# Reshaping a nanobody against a Bacillota transposase

The target was an IS3/IS911 family transposase protein from Bacillota.

Target sequence: MRIKGVRKNLTLEDRVEVVKHYLEISRDYSETAIKFEVSYQQVYQWVQKYNKFGVDGLIDRRGKRKAEDELTEVEKLKLNIKLLEAKNRRIELENAFLKKLNELEGV

Starting nanobody, numbered sequentially rather than by an antibody scheme: QVQLQESGGGLVQAGGSLRLSCAASGSVSRINSMGWYRQAPGKQRELVAAINSNGRTIYANSVKGRFTISRDNAANTVYLQMNSLKPEDTAVYYCNVLQTVGRGTYEDYWGQGTQVTVSS

Predicted complex (target, then binder):
């Protein structure tokens, strides 16, 4: 049977990439959901949980994904750094645009 | 070093359309944004539109609704679709690339410019 819009099972790394794209590139839940073939609600919830708990909010501790709960503190720290760097790159990009706008409006 | 090749300028009647292209080559990693400036005779160069690597766009108020900037990240190419052209749009259009060269440090690169002339 062919299923249109089949949603893939996502690992922690996949969920991190979804949140990274939202934070760095899109800031649009719908665009991010379409790009990663997940629901709007999933992107929204992952972003909210990340904002509240960091990478710990993205870890799935249920059943078949219990291995994610066993990540070392170093592994968790590396993923948190990855997402913080993505946020910082976005801020720097937006600052460059503000500087360009000011240059145009400066006389 | 970034080299820029512009194309697509020319002469067009008022109300017409043109599409500008600019391809970046050389050291194209870390491009922050690509965009278009223009300079009319007797005026200072002004920003027309820019698009960053995340797809966010900015436009001068004089071109909003008429011009659309877009980017092909794989080809390091920026486009400017110019619709509903007016004689006031007559200028040399310059491609611009802003490249990140260090934390919080950026360098601008410029094309040689392409003439756009809009006749009545």
């Amino acid at each position: 049977m062919r299923i249109k819009g089949v949603r893939k099972n996502l690992t922690l790394e996949d969920r991190v990439e979804v949140v990274k794209h939202y934070l760095e590139i899109s800031r649009d839940y719908s665009e991010t959901a379409i790009k990663f073939e997940v629901s709007y609600q999933q992107v929204y919830q992952w972003v909210q949980k990340y904002n509240k708990f960091g990478v710990d909010g993205l870890i799935d501790r249920r059943g078949k994904r219990k291995a994610e709960d066993e990540l070392t503190e170093v592994e968790k720290l590396k993923l948190n750094i990855k997402l913080l760097e993505a946020k910082n790159r976005r801020i720097e990009l937006e600052n460059a645009f503000l500087k360009k706008l000011n240059e145009l409006e400066g006389v | 070093q970034v080299q820029l090749q512009e194309s697509g300028g020319g002469l067009v009647q008022a109300g017409g359309s043109l599409r500008l292209s600019c391809a970046a080559s050389g050291s194209v990693s870390r491009i922050n944004s690509m965009g278009w400036y223009r300079q009319a005779p007797g005026k200072q160069r002004e920003l027309v539109a820019a698009i960053n690597s995340n797809g966010r766009t900015i436009y001068a108020n004089s071109v909003k609704g008429r011009f659309t900037i877009s980017r092909d990240n794989a080809a390091n190419t920026v486009y400017l679709q110019m619709n509903s052209l007016k004689p006031e749009d007559t200028a040399v259009y310059y491609c611009n690339v802003l490249q990140t060269v260090g934390r919080g440090t950026y360098e601008d690169y410029w094309g040689q410019g392409t003439q756009v002339t809009v006749s009545s």

Every structure and binding outcome here came from computation, not from experiment.

## The three CDR loops

Computed against the starting nanobody, the first parent, Ile51→Arg, Ile58→Thr and Gly104→Asp were together negative for binding. They made two hydrophobic CDR2 positions polar and added an acid to CDR3. Neither design could be placed reliably on the target, so contacts did not explain the decline.

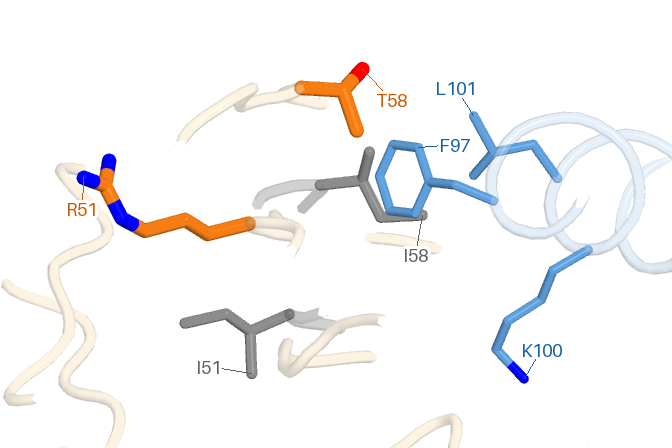
Ile58→Thr and Ile51→Arg, with old side chains in gray, new ones in orange, and target Phe97, Lys100 and Leu101 in blue. Throughout, dashed lines are the polar contacts of just the one model drawn; only those that persist from model to model count as bonds in the text.

Introduced together, Ser33→Asp, Asn54→Trp and Tyr106→Leu were a predicted improvement for binding, and a defined binding mode emerged. In CDR1, Asp33 lay against target Phe97 and formed a salt bridge with target Lys100. In CDR2, Trp54 hydrogen-bonded to the backbone of target Ile25 and rested on target Arg90, while Leu106 in CDR3 met target Glu92 and Leu93. No replacement could be credited alone, and all three passed into the new parent.

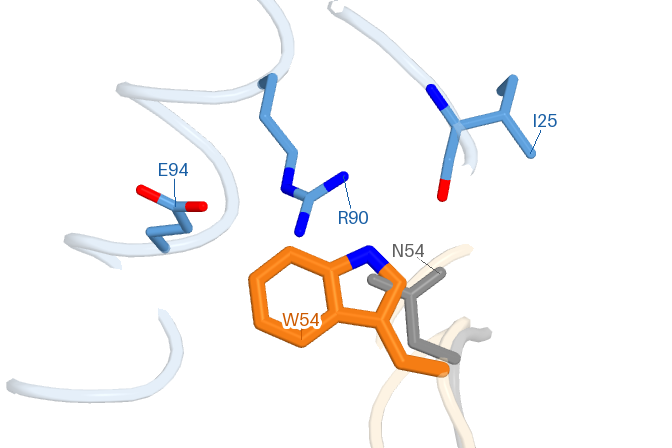
Asn54→Trp near target Ile25, Arg90 and Glu94, with the old binder overlaid on the new pose.

## Around target Phe97

The Asp33→Leu variant was predicted to be strongly affinity-reducing. Aspartate had touched target Phe97 and paired with target Lys100, whereas the leucine variant had no dependable placement. Leucine might seem a natural partner for an aromatic ring, but this spot apparently preferred a short acidic side chain.

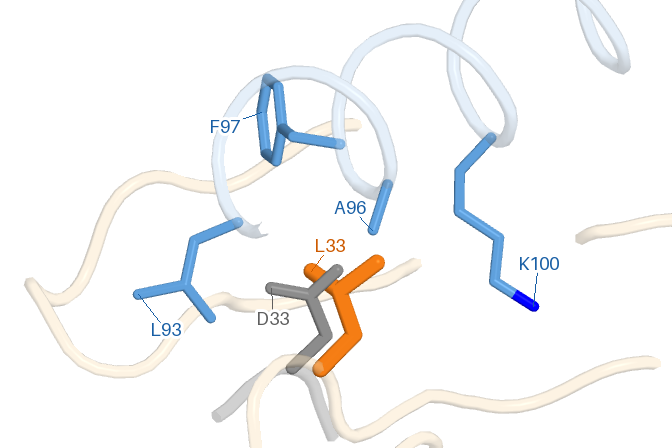
Asp33→Leu beside target Leu93, Ala96, Phe97 and Lys100.

For the variant with Asn32→Asp and Asn52→Asp, predicted affinity declined sharply. The two asparagines had rested on target Leu93 and Phe97, respectively, and without them the binding mode became uncertain. Aspartate has nearly the same shape, so the cost of burying charge against hydrophobic residues was a plausible cause.

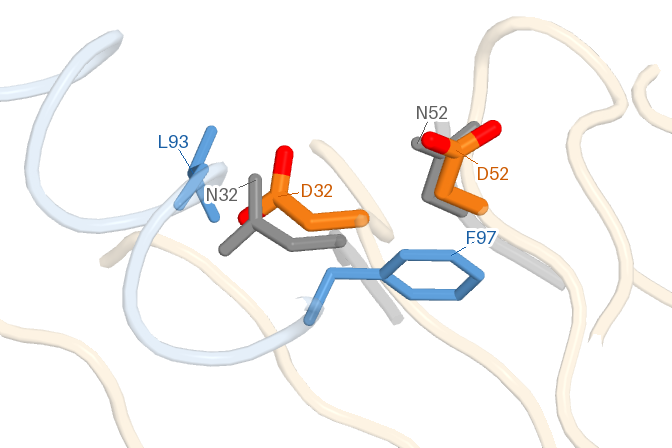
Asn52→Asp and Asn32→Asp with target Leu93 and Phe97.

Computed against the parent, Arg56→Ile was positive for binding. Both side chains contacted target Phe97 from CDR2, but compact, hydrophobic isoleucine probably suited the ring better than long, charged arginine. The replacement was carried forward.

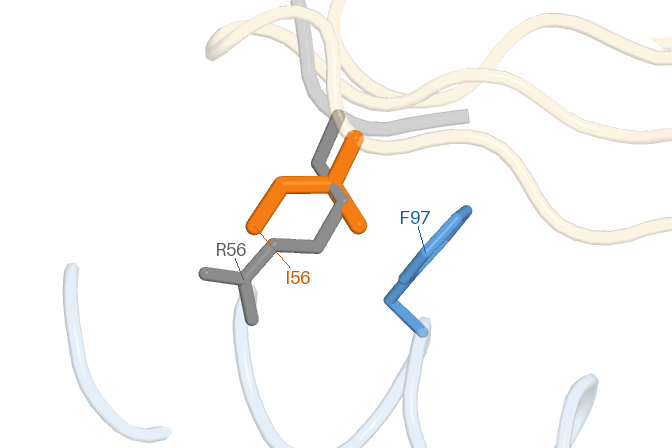
Arg56→Ile next to target Phe97.

## Target Glu85 and Glu24

Introduced into this binder, Arg103→His was a neutral change for predicted binding and was not kept. The CDR3 arginine had formed a salt bridge with target Glu85, while histidine found no lasting partner. That ion pair seemed to add little, as is common when water competes for the charges.

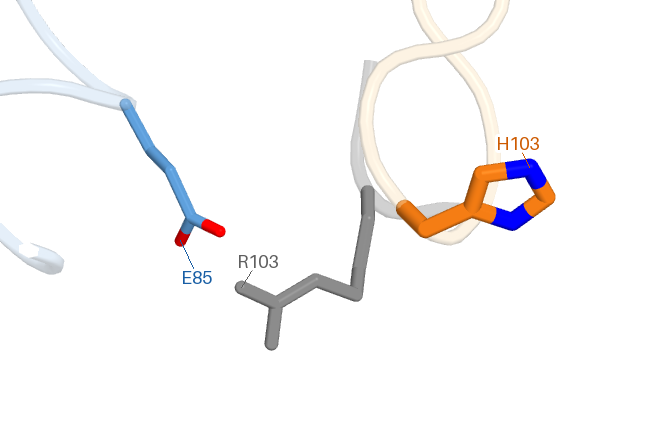
Arg103→His near target Glu85.

The Arg30→Tyr variant was classed by the predictions as strongly affinity-reducing. In CDR1, Arg30 had paired with target Glu24 while lying near the like charge of target Arg89. Tyrosine removed both attraction and repulsion, and no clear binding mode remained. Either the lost charge or the bulky ring could have been responsible.

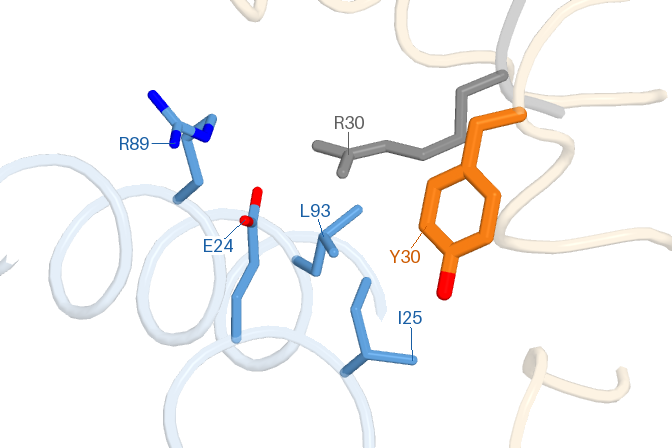
Arg30→Tyr among target Glu24, Ile25, Arg89 and Leu93.

## Around target Leu93

For the variant with Ile51→Leu, Leu98→Pro and Leu106→Ile, predicted affinity held steady. Binder position 51 still only grazed target Phe97, and position 106 stayed on target Leu93. In CDR3, Pro98 settled against that same leucine, which Leu98 had merely brushed. Elsewhere, binder Asn32 and Ser53 gained hydrogen bonds, while the losses included the salt bridge from Arg30 to target Glu24. These shifts may have balanced out, and the parent was retained.

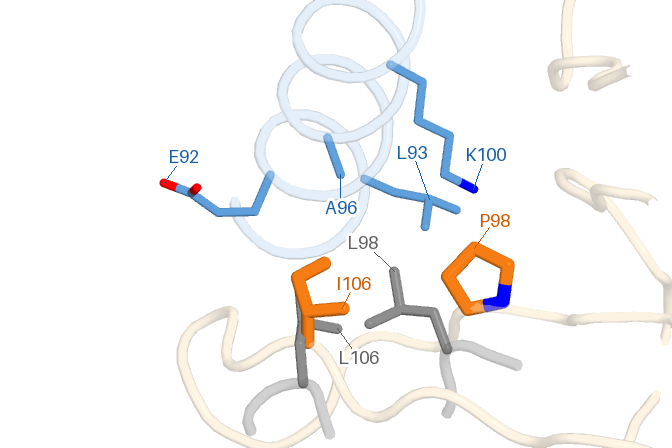
Leu106→Ile and Leu98→Pro with target Glu92, Leu93, Ala96 and Lys100.

Computed against the parent, Asn32→Asp with Leu98→Val was strongly negative for binding. Asn32 had lain on target Leu93, and Leu98 had skimmed target Leu93, Ala96 and Lys100, but the variant could not be placed with confidence. This second decline involving Asp32 cast suspicion on an acid there, although that replacement was never tested alone.

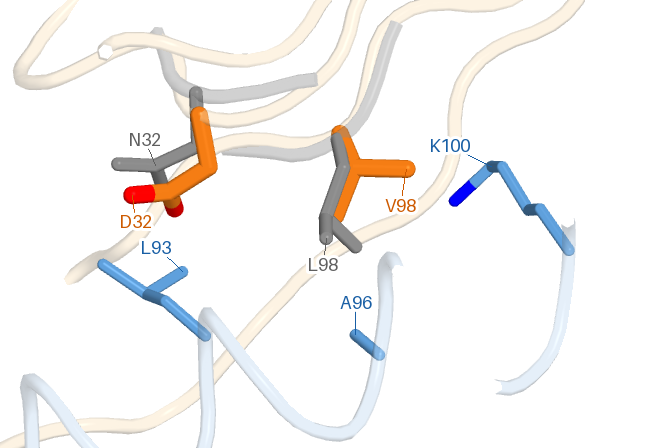
Leu98→Val and Asn32→Asp overlaid on the parent's pose, with target Leu93, Ala96 and Lys100.

Introduced together, Asn32→Ser and Ile51→Asn were a large predicted improvement for binding. Ser32 touched target Leu93 more lightly than asparagine had, and Asn51, like isoleucine, scarcely reached target Phe97.

The larger changes lay elsewhere. Binder Ile31 and Asp33 closed onto target Leu93, and binder Asn96 gained a hydrogen bond to target Lys100. Meanwhile, binder Leu106 left target Leu93, and the salt bridges from binder Arg30 and Asp33 disappeared, suggesting that neither ion pair was essential. The replacements may have let the loops seat differently, though their roles could not be separated. This variant became the parent.

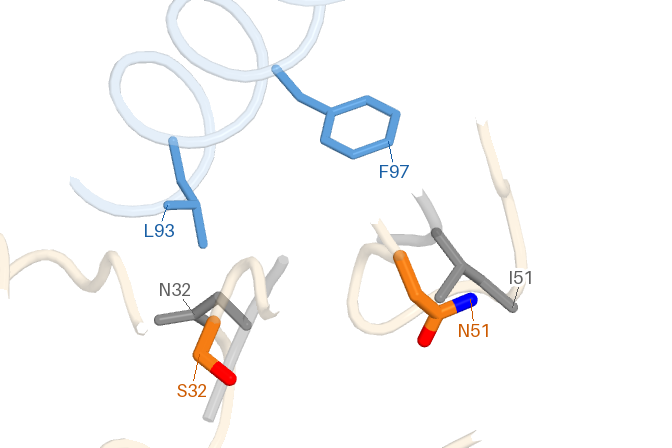
Asn32→Ser and Ile51→Asn beside target Leu93 and Phe97.

## Along the target helix, from Glu85 to Leu104

The variant combining Asn52→Leu, Trp54→Val and Ile56→Leu was predicted to be strongly affinity-reducing. Position 52 stayed on target Phe97, but position 56 lost steady contact with it. Val54 still met target Arg90, yet the hydrogen bond to the backbone of target Ile25 was gone, consistent with losing tryptophan's ring NH. Binder Asp33, Leu47 and Ile58 also lost contacts, which gains at Ile31 and Tyr37 apparently did not offset.

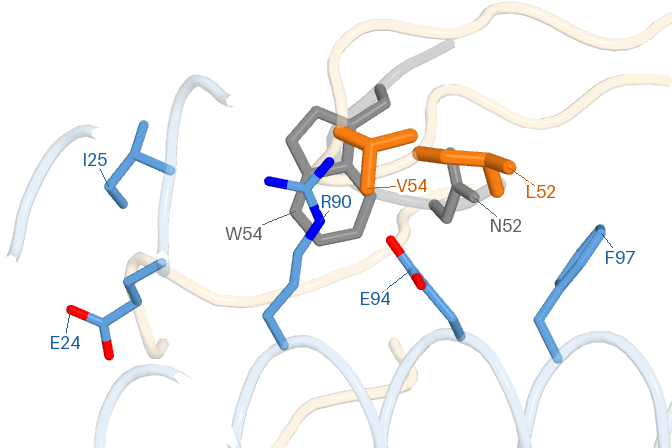
Trp54→Val and Asn52→Leu with target Ile25, Arg90, Phe97 and their neighbours.

For the variant with Asp33→Arg and Arg103→Phe, modelled affinity fell steeply. Asp33 had nestled against target Leu93 and Phe97, and Arg103 had engaged target Glu85 and Asn88, but the variant had no reliable binding mode. A long, positive side chain at position 33 may have crowded the helix or repelled target Lys100.

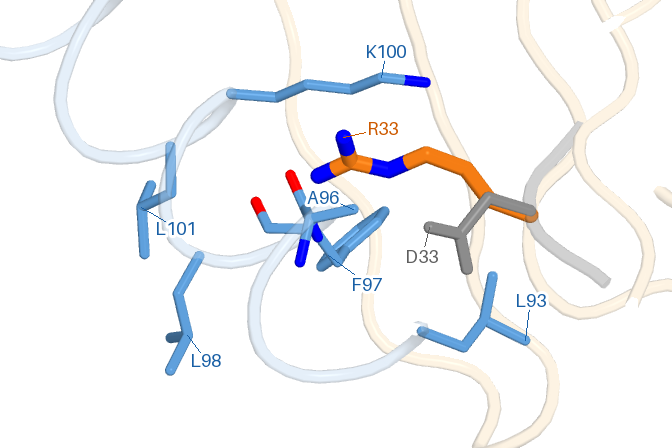
Asp33→Arg overlaid on the parent's pose, near target Leu93, Ala96, Phe97 and Lys100.

Computed against the parent, Ile58→Leu was flat for binding and was not adopted. This CDR2 position kept its contacts with target Phe97, Lys100 and Leu101 but lost target Leu104, while binder Tyr37 gained a hydrogen bond to target Lys100. The patch seemed to accept either hydrophobic isomer.

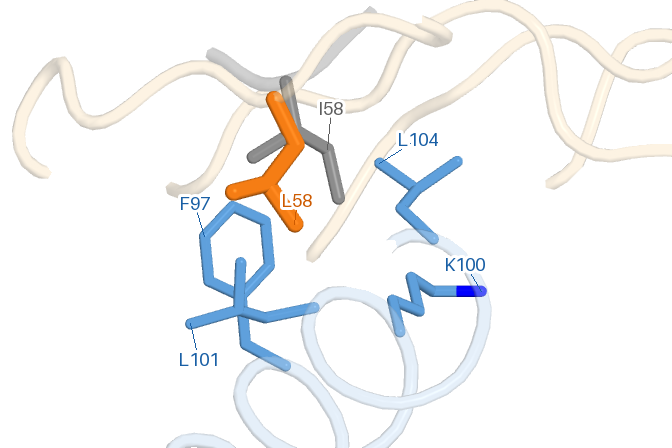
Ile58→Leu with target Phe97, Lys100, Leu101 and Leu104.

Introduced into this binder, Asn96→Thr was a major setback for predicted binding. Asparagine had hydrogen-bonded to target Lys100 from the base of CDR3, whereas threonine made no stable contact, probably because its hydroxyl could not reach as far. Binder Thr100 also lost its contact with target Glu92.

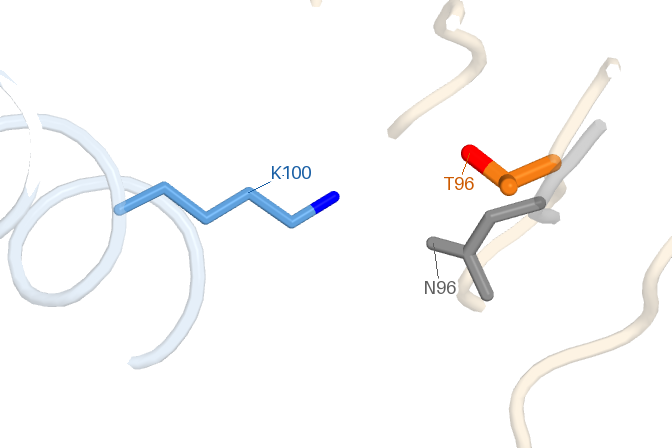
Asn96→Thr near target Lys100.

The variant with Tyr59→Phe and Arg103→Phe was predicted to be affinity-neutral, leaving the parent in place. Either ring at position 59 only brushed target Leu104. Phe103 gave up the salt bridge but lay against target Ile81 and Glu85, and its backbone kept the hydrogen bond to target Asn88. This tolerance pointed to Asp33→Arg as the likelier cause of the earlier decline involving Phe103.

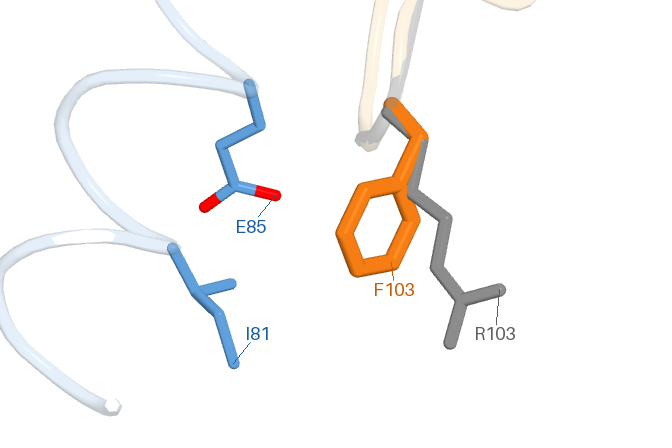
Arg103→Phe beside target Ile81 and Glu85.

## Around target Ala96

For the variant with Asp33→Gly and Ala50→Gly, expected affinity declined greatly. Asp33 had contacted target Leu93 and Phe97, and Ala50 had lightly touched the latter. Without these side chains the binder had no trustworthy placement, perhaps because glycine left gaps and loosened the loops.

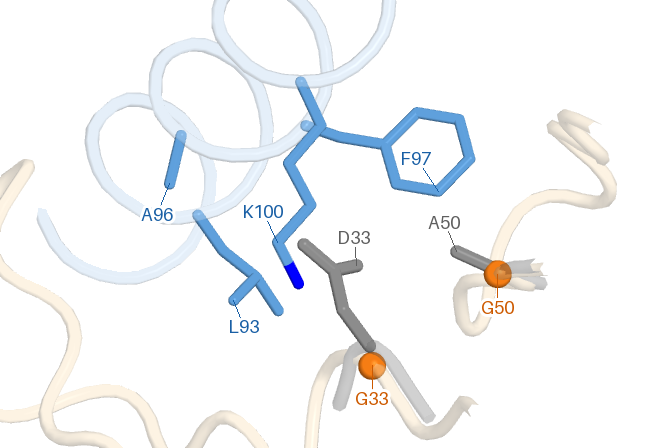
Asp33→Gly and Ala50→Gly overlaid on the parent's pose, with target Leu93, Ala96, Phe97 and Lys100.

Computed against the parent, Leu98→Met was flat for binding and was not kept. Leucine had rested on target Leu93 and methionine met target Ala96 instead, apparently an even exchange of hydrophobic contacts.

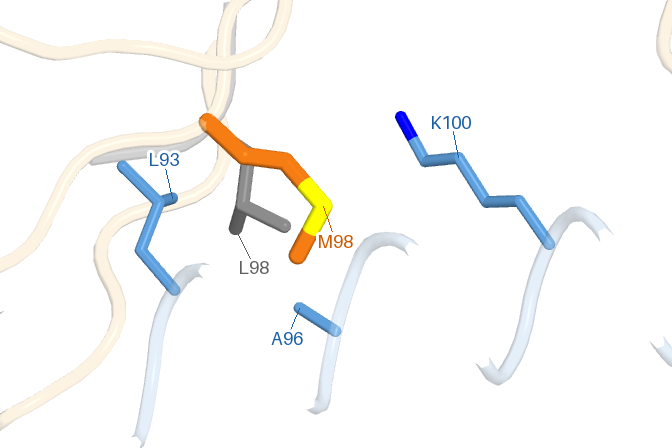
Leu98→Met with target Leu93, Ala96 and Lys100.

## The whole interface

The best design carried Asn32→Ser, Ser33→Asp, Ile51→Asn, Asn54→Trp, Arg56→Ile and Tyr106→Leu. It had a confidently modelled interface and was predicted to bind far better than the start.

Final sequence: QVQLQESGGGLVQAGGSLRLSCAASGSVSRISDMGWYRQAPGKQRELVAANNSWGITIYANSVKGRFTISRDNAANTVYLQMNSLKPEDTAVYYCNVLQTVGRGTLEDYWGQGTQVTVSS

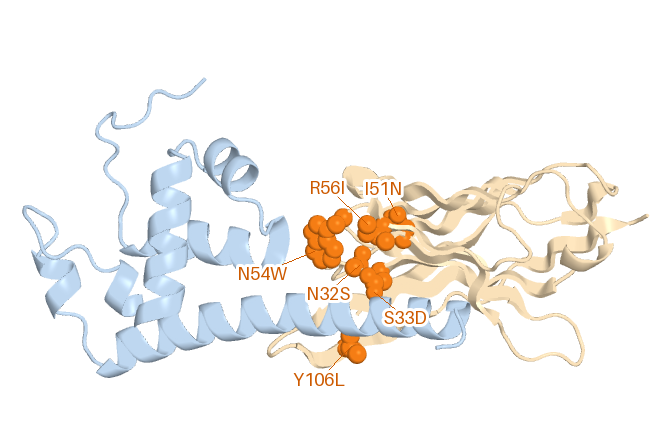
The final complex, with the target in pale blue, the binder in pale orange and side chains that differ from the start as orange spheres.

The predictions favored a binder that covered the hydrophobic helical face formed by target Leu93, Phe97, Leu101 and Leu104. Aliphatic side chains at binder positions 31, 56, 58 and 98 did much of this, with room for similar residues at 58 and 98. They also favored well-placed polar groups on the binder: a short acid at 33, an asparagine at 96 reaching target Lys100, and a tryptophan at 54 bonding to the backbone of target Ile25. Small, neutral Ser32 and polar Asn51 were favored as a pair.

Individual salt bridges appeared less important, and binder position 103 tolerated histidine or phenylalanine. The predictions argued against leucine at 33, tyrosine at 30 and threonine at 96. Less directly, through combined replacements, they also discouraged acids at 32 and 52, arginine or glycine at 33, and making positions 52, 54 and 56 all aliphatic.